The starting design is a 121-residue nanobody that sits against a eukaryotic 5-hydroxyisourate hydrolase, mainly through CDR1 and CDR3. All structures and outcomes here are model predictions, and none comes from an experiment.

Target sequence: MVRITSHVLDLGLGRPASGVPVRLERKAGNGWEPVGADGLTTDGDGRVPDLTAGQVGGGDAVGAFRLTFATGGYLAEQHHQTEPFYPEVVITFSVGRQQADQHFHIPLLLSPYGYSSYRGS

Starting nanobody: ELQLVESGGGLVQAGGSLTVSCAASGFPLKYWAMGWSRQAPGKERELVAGIGIDGSTNYADTVKGRFTISRDNAKNTLYLQMNSLKPEDTAMYYCARGGFDILRLEDYQYWGQGTQVTVSG

Here is the predicted structure of the unmutated complex.
Amino acid sequence: MVRITSHVLDLGLGRPASGVPVRLERKAGNGWEPVGADGLTTDGDGRVPDLTAGQVGGGDAVGAFRLTFATGGYLAEQHHQTEPFYPEVVITFSVGRQQADQHFHIPLLLSPYGYSSYRGS
Amino acid sequence: ELQLVESGGGLVQAGGSLTVSCAASGFPLKYWAMGWSRQAPGKERELVAGIGIDGSTNYADTVKGRFTISRDNAKNTLYLQMNSLKPEDTAMYYCARGGFDILRLEDYQYWGQGTQVTVSG
């Protein structure tokens, strides 16, 4: 079973970004399908648990996935952006056949006018 | 300060219609998923309707076809239009701010104080 987790850090305030909705989708044909629970919200430490909910294995674990972070509300509230520069952030990544049982931790480092992401541990 | 204030509840005869409203302050409503729940005397709170950040809607089976959720982002206000009301629709109605899963009560973090809707036969 593949596991996919995330962590959102607010680099502008130097602390975890709590209350950010995060959704995981898998590429299916020409579109995207929700995976596991249809999204979770970051906790007080800025974390979401495994978004697959233990429900993605075998061939379904191989291919393209994307995380969508609904950052607009957070930025409007915590950074007082009337029109948030990042209403959302979408991070697309792939899982290979030999990675289908791995844990993918994909953090978002968020600032009002910049972000980065990487595969962590 | 984040606030959700419901209004527009009241007494209505069975078969009638009523619109309840929820004024949001302290955050821009358009960047969050929003929902309505209800709680009848002696019963647990149940979700009635949700509207996602993208404007997609979903409804509990018990109200589908009769209730319509909508929002006016310029007025920062959420609405629930209730038609063909039945005595079993009698409840305190609460609006809430949530994440991506608009039909899961646990994804709603902030709730209003509620507005009473009473449907008499």

Numbering runs sequentially along each chain, not by an antibody scheme. CDR1 lies along a target helix: P28 touches target A76, W32 bridges P21 and G73, and Y31 covers G72, G73 and P84 while hydrogen bonding to E83. On that helix, target E77 meets the nanobody's framework residue L2 and forms a salt bridge with its R97. Further along CDR3, F100 rests on target P21, V22, R23 and A70, and D101 pairs its backbone with that of target D38. Each round is compared with the reference, the best design so far, beginning with this one.

## Round 1: R97T + F100L

Both substitutions fall in CDR3, where R97 pairs with target E77 and F100 covers the patch around target P21. The combination is computed to be strongly unfavorable, and the model cannot place the variant reliably. Threonine has no charge and leucine offers less surface than phenylalanine, so either could be responsible.

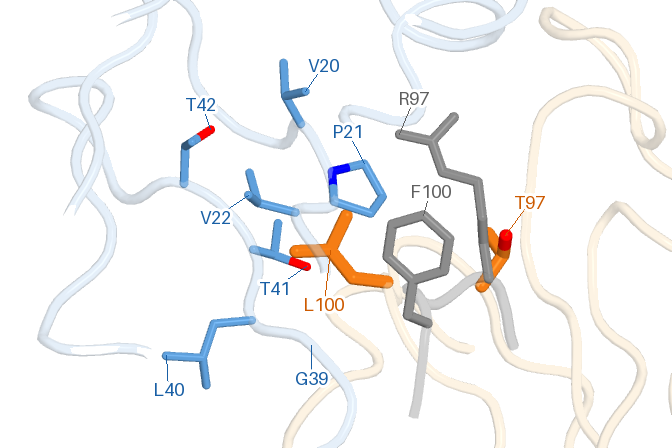
R97T + F100L laid onto the earlier design's pose near target P21, V22 and T41, with old side chains gray, new ones orange and target residues blue. The close-ups each come from a single predicted structure, whose polar contacts are dashed; only those that persist from model to model count as bonds in the text.

## Round 2: Y31K

Lysine replaces the CDR1 tyrosine that lies over target G72, G73 and P84 and reaches E83. The result is a large predicted loss, with no dependable binding geometry. Although lysine could in principle pair with E83, a flexible chain is probably a poor substitute for a ring on this glycine and proline surface.

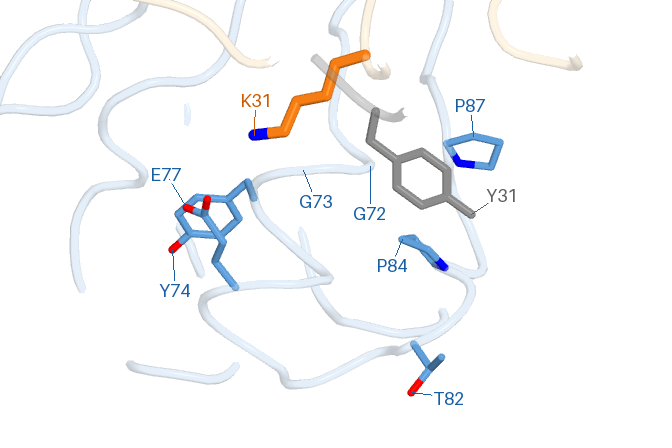
Y31K beside target G72, G73 and P84.

## Round 3: R104L

R104 in CDR3, which only grazes target A37, G39 and L40, becomes leucine. The calculation disfavors this and leaves the pose uncertain. Such faint original contacts do not explain the loss.

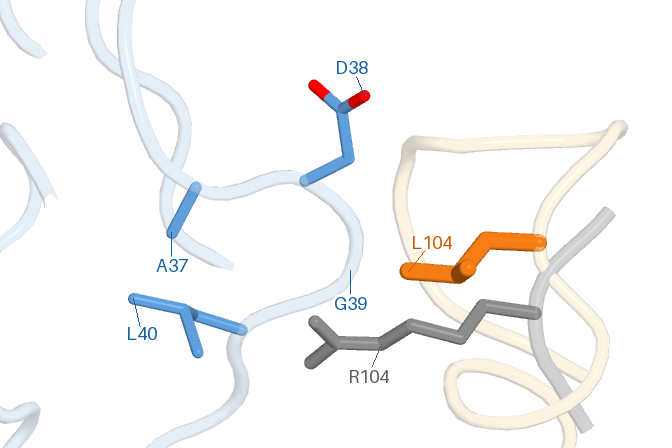
R104L near target A37, D38, G39 and L40.

## Round 4: K30R + E106P

K30 in CDR1 brushes target E83, while E106 in CDR3 has no consistent partner. Together the substitutions give a predicted loss and no trustworthy placement. Arginine keeps the charge, whereas proline restricts the backbone and might distort CDR3, but their effects cannot be separated.

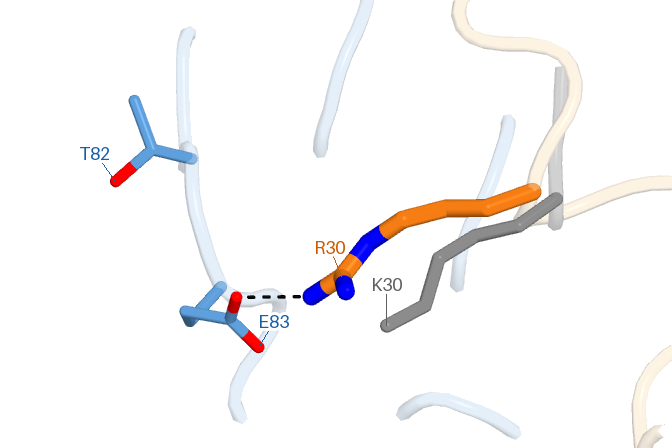
K30R next to target T82 and E83.

## Round 5: R97N

This time the arginine that pairs with target E77 changes alone. Asparagine is computed to be unfavorable, and the complex is poorly defined. A short, neutral amide cannot reproduce the salt bridge, which suggests that charge and reach matter here.

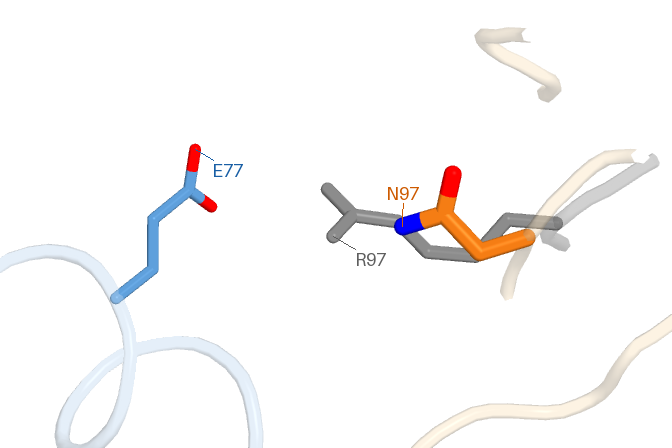
R97N with target E77.

## Round 6: G99P

G99 in CDR3 makes glancing contact with target P21 and T41. Proline here is strongly disfavored by the calculation, and no clear pose emerges. The loop may need glycine's small size or backbone freedom to seat the neighboring F100.

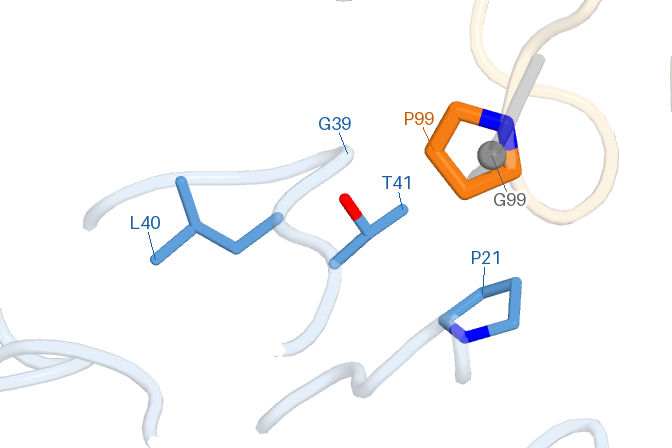
G99P near target P21, G39, L40 and T41.

## Round 7: G99L + F100W

Two neighbors grow together: G99, at the edge of target P21 and T41, and F100, on P21, V22, R23 and A70. The predicted loss is large, and the variant has no reliable placement. Crowding is a plausible cause, though neither substitution can be singled out.

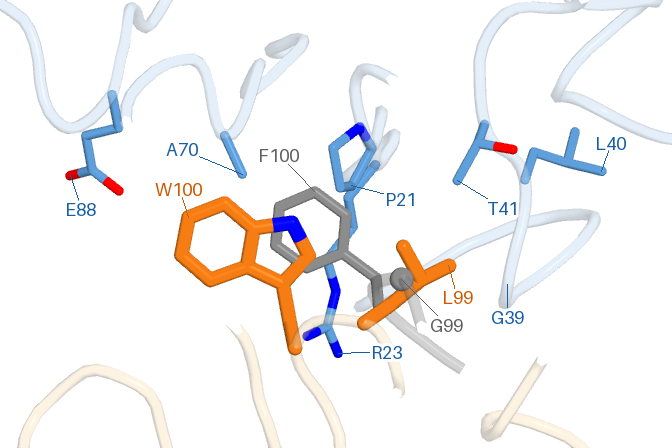
G99L + F100W among target P21, R23, T41 and A70.

## Round 8: L105E

L105 in CDR3, which has no persistent contact with the target, becomes glutamate. This is computed to be unfavorable. The glutamate finds no partner either, so the contacts offer no explanation, although an indirect effect on loop shape or charge is possible.

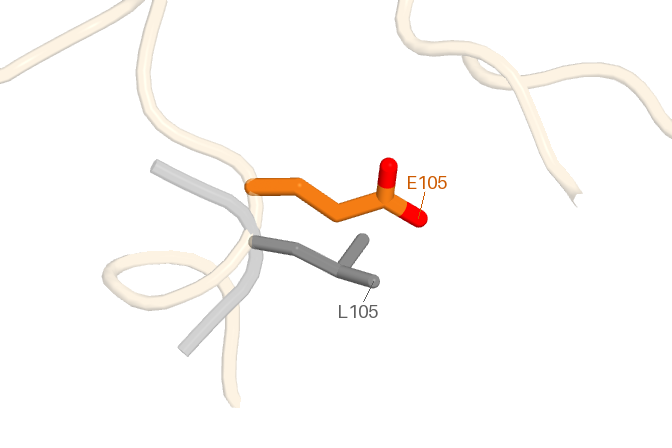
L105E, with no target residue close enough to draw.

## Round 9: D101G

D101 in CDR3 lies against target D38, and their backbones share a hydrogen bond. Glycine is favored by the calculation, and this variant becomes the reference. The backbone bond survives without the side chain, and nanobody Q109 gains a contact with target T41. The likely benefit is removing a negative charge from beside another aspartate.

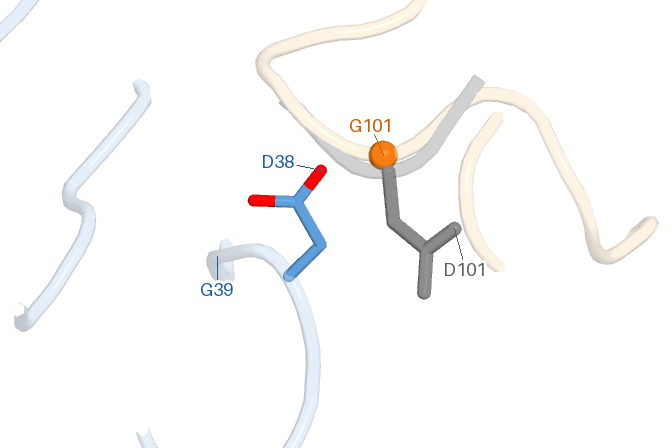
D101G beside target D38 and G39.

## Round 10: D107N

Another CDR3 aspartate, this one without a regular target contact, becomes its neutral amide. The change is a predicted gain and is carried forward with D101G. N107 lightly touches target A37, D38 and G39. Nanobody R104 now rests against A37 and hydrogen bonds to its backbone, Y31 recovers its starting hydrogen bond to target E83, and Q109 leaves target T41. Less negative charge may again help CDR3 approach the D38 loop.

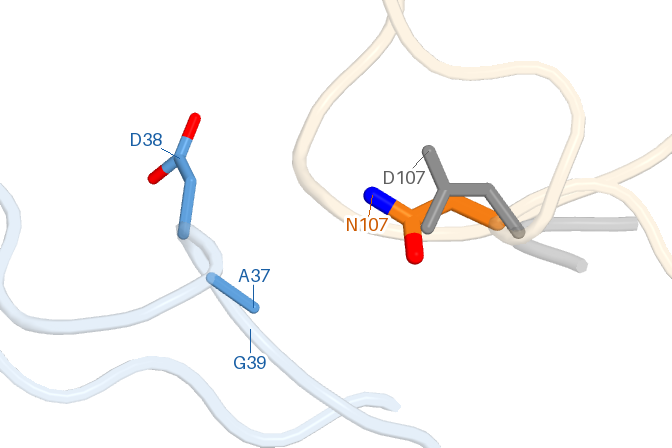
D107N near target A37, D38 and G39.

## Round 11: F100I

In the reference, F100 covers target P21, V22, R23, T68 and A70. Isoleucine is computed to be strongly unfavorable. It keeps P21, R23 and T68 and adds G39, but loses V22 and A70. Nanobody I102 and L103 pick up target D38, while R104 loses its hydrogen bond to A37. Across the interface, target E77 loses its contact with F27 and its hydrogen bond with W32. Hydrophobicity alone seems insufficient, and the flat ring may help position both loops.

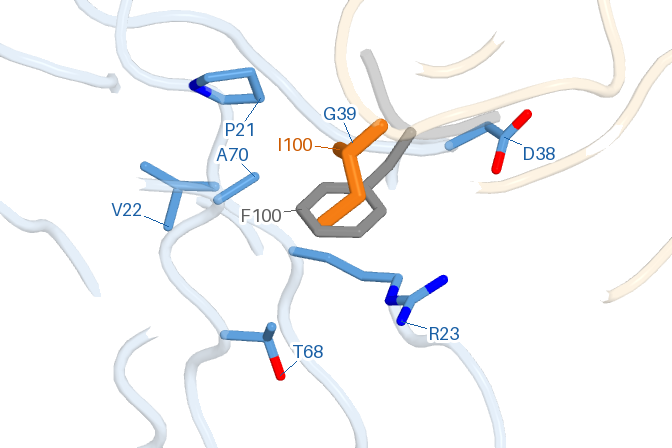
F100I against target P21, V22, R23, T68 and A70.

## Round 12: G26Q + G98T

Two glycines acquire side chains: G26 in CDR1, which skims target E77, and G98 in CDR3, which has no stable contact. The calculation favors the pair, and both join the reference. Q26 still only skims E77, T98 has no regular partner, and nanobody R104 loses its hold on target A37. These contacts do not account for the gain. Replacing glycine might stiffen a loop, but neither substitution can be credited alone.

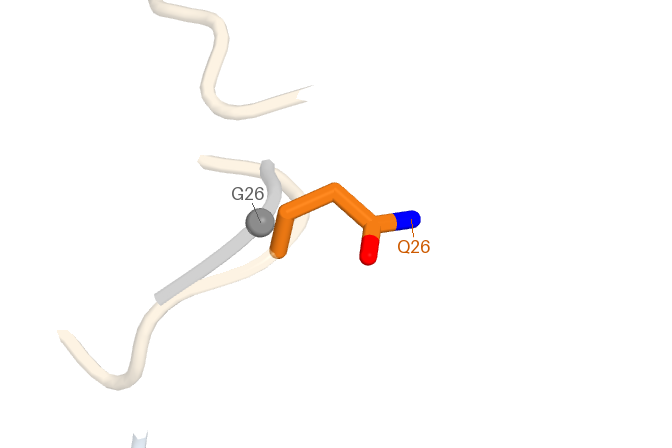
G26Q, with no target residue near enough to be shown.

## Round 13: W32Y + G101N

W32 in CDR1 now touches target P21, G73 and E77 and hydrogen bonds to E77, while G101 only brushes D38 and G39. The outcome is a predicted loss. Yet Y32 keeps those interactions and adds a hydrogen bond to the backbone of target Y74, and N101 contacts D38 and bonds to the backbone of A37. The contacts leave the loss unexplained, and show that extra hydrogen bonds need not improve a design.

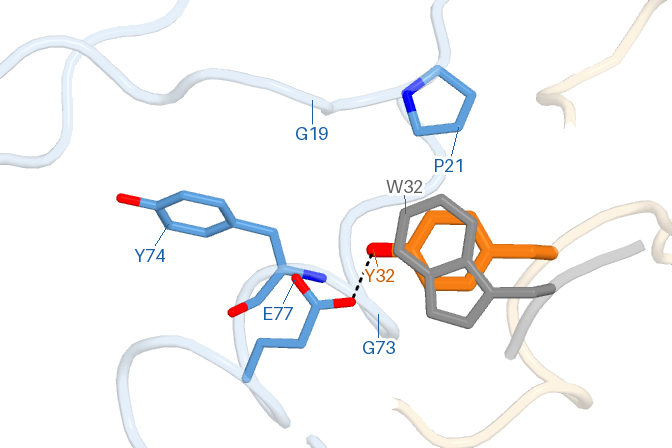
W32Y among target P21, G73, Y74 and E77.

## Round 14: F100S + N107V

Serine replaces the ring covering the target patch around P21 and A70, and valine replaces the asparagine at the fringe of target D38 and G39. This is strongly disfavored by the calculation, with no convincing pose. Given F100I, loss of the ring is the likelier cause, although valine may contribute.

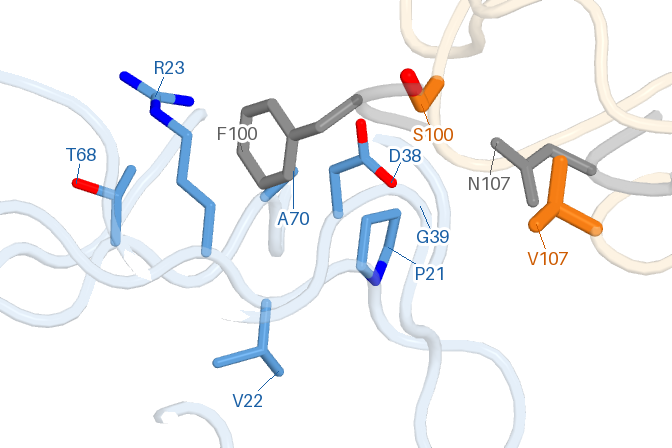
F100S + N107V near target P21, R23, D38, G39 and A70.

## Round 15: W32A

The tryptophan spanning target P21, G73 and E77 is cut back to a methyl group. A large predicted loss follows, and the model no longer settles on a placement. Alanine can neither cover that surface nor donate a side-chain hydrogen bond to E77, which probably explains the result.

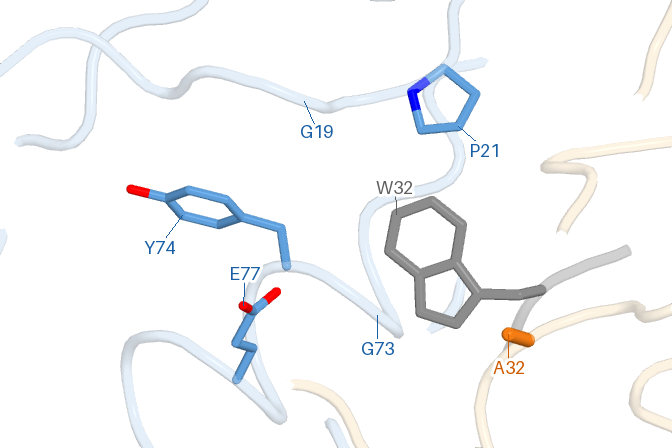
W32A facing target P21, G73 and E77.

## Round 16: R104S

R104, by now only in marginal contact with target D38, becomes serine. The change is computed to be neutral, so the reference keeps arginine. S104 has no lasting contact. Arginine appears dispensable here, so the earlier loss with R104L may reflect leucine itself or the different surrounding sequence.

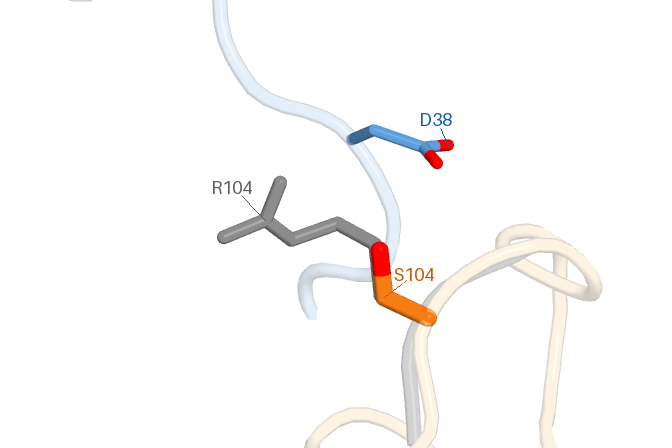
R104S near target D38.

## Round 17: F27D + Y31W

In CDR1, F27 lies against target E77 and Y31 covers G72, G73 and P84. The pair is computed to be unfavorable. W31 keeps the tyrosine's contacts and adds target P87, while D27 puts a negative charge next to E77. Repulsion is the simplest reading, but the effect of tryptophan alone is unknown.

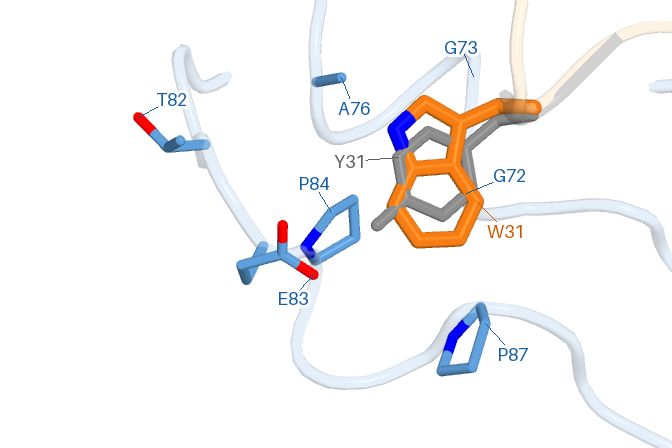
Y31W over target G72, G73, P84 and P87.

## The final design and what the target wants

The best design is the reference from round 12, carrying G26Q + G98T + D101G + D107N. It is a large predicted gain over the start, and its interface is modelled with moderate confidence.

Final nanobody: ELQLVESGGGLVQAGGSLTVSCAASQFPLKYWAMGWSRQAPGKERELVAGIGIDGSTNYADTVKGRFTISRDNAKNTLYLQMNSLKPEDTAMYYCARTGFGILRLENYQYWGQGTQVTVSG

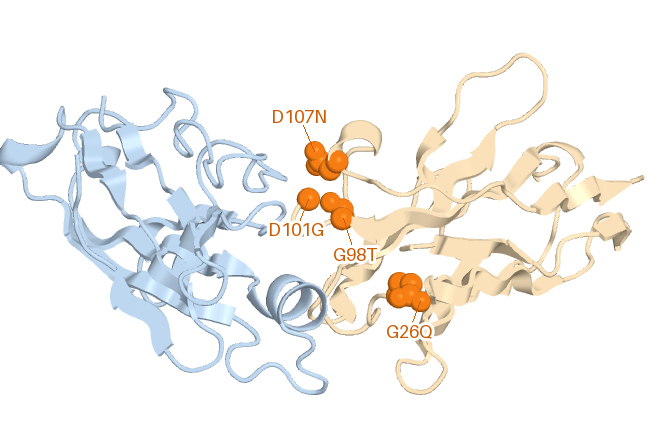
The whole final complex, with the target pale blue, the nanobody pale orange and side chains that differ from the start as orange spheres.

The predictions favor an interface carried by aromatic side chains: F100 on target P21, V22, R23, T68 and A70, W32 across P21, G73 and E77, and Y31 over G72, G73 and P84. At each position, a single nonaromatic replacement gives a large predicted loss. Beside them, nanobody F27 and P28 meet target E77 and A76, respectively.

Around that core, the predictions favor positive or neutral partners for the target's acidic residues. Nanobody R97 forms a salt bridge with E77, W32 hydrogen bonds to it, and K30 pairs with E83. Near target D38, glycine at nanobody position 101 and asparagine at 107 are preferred to aspartate. Q26 and T98 are favored as a pair, for reasons the contacts do not reveal.

The calculations argue against removing the central rings, giving up R97, putting proline at 99, enlarging 99 and 100 together, or bringing acidic side chains close to target D38 and, probably, E77.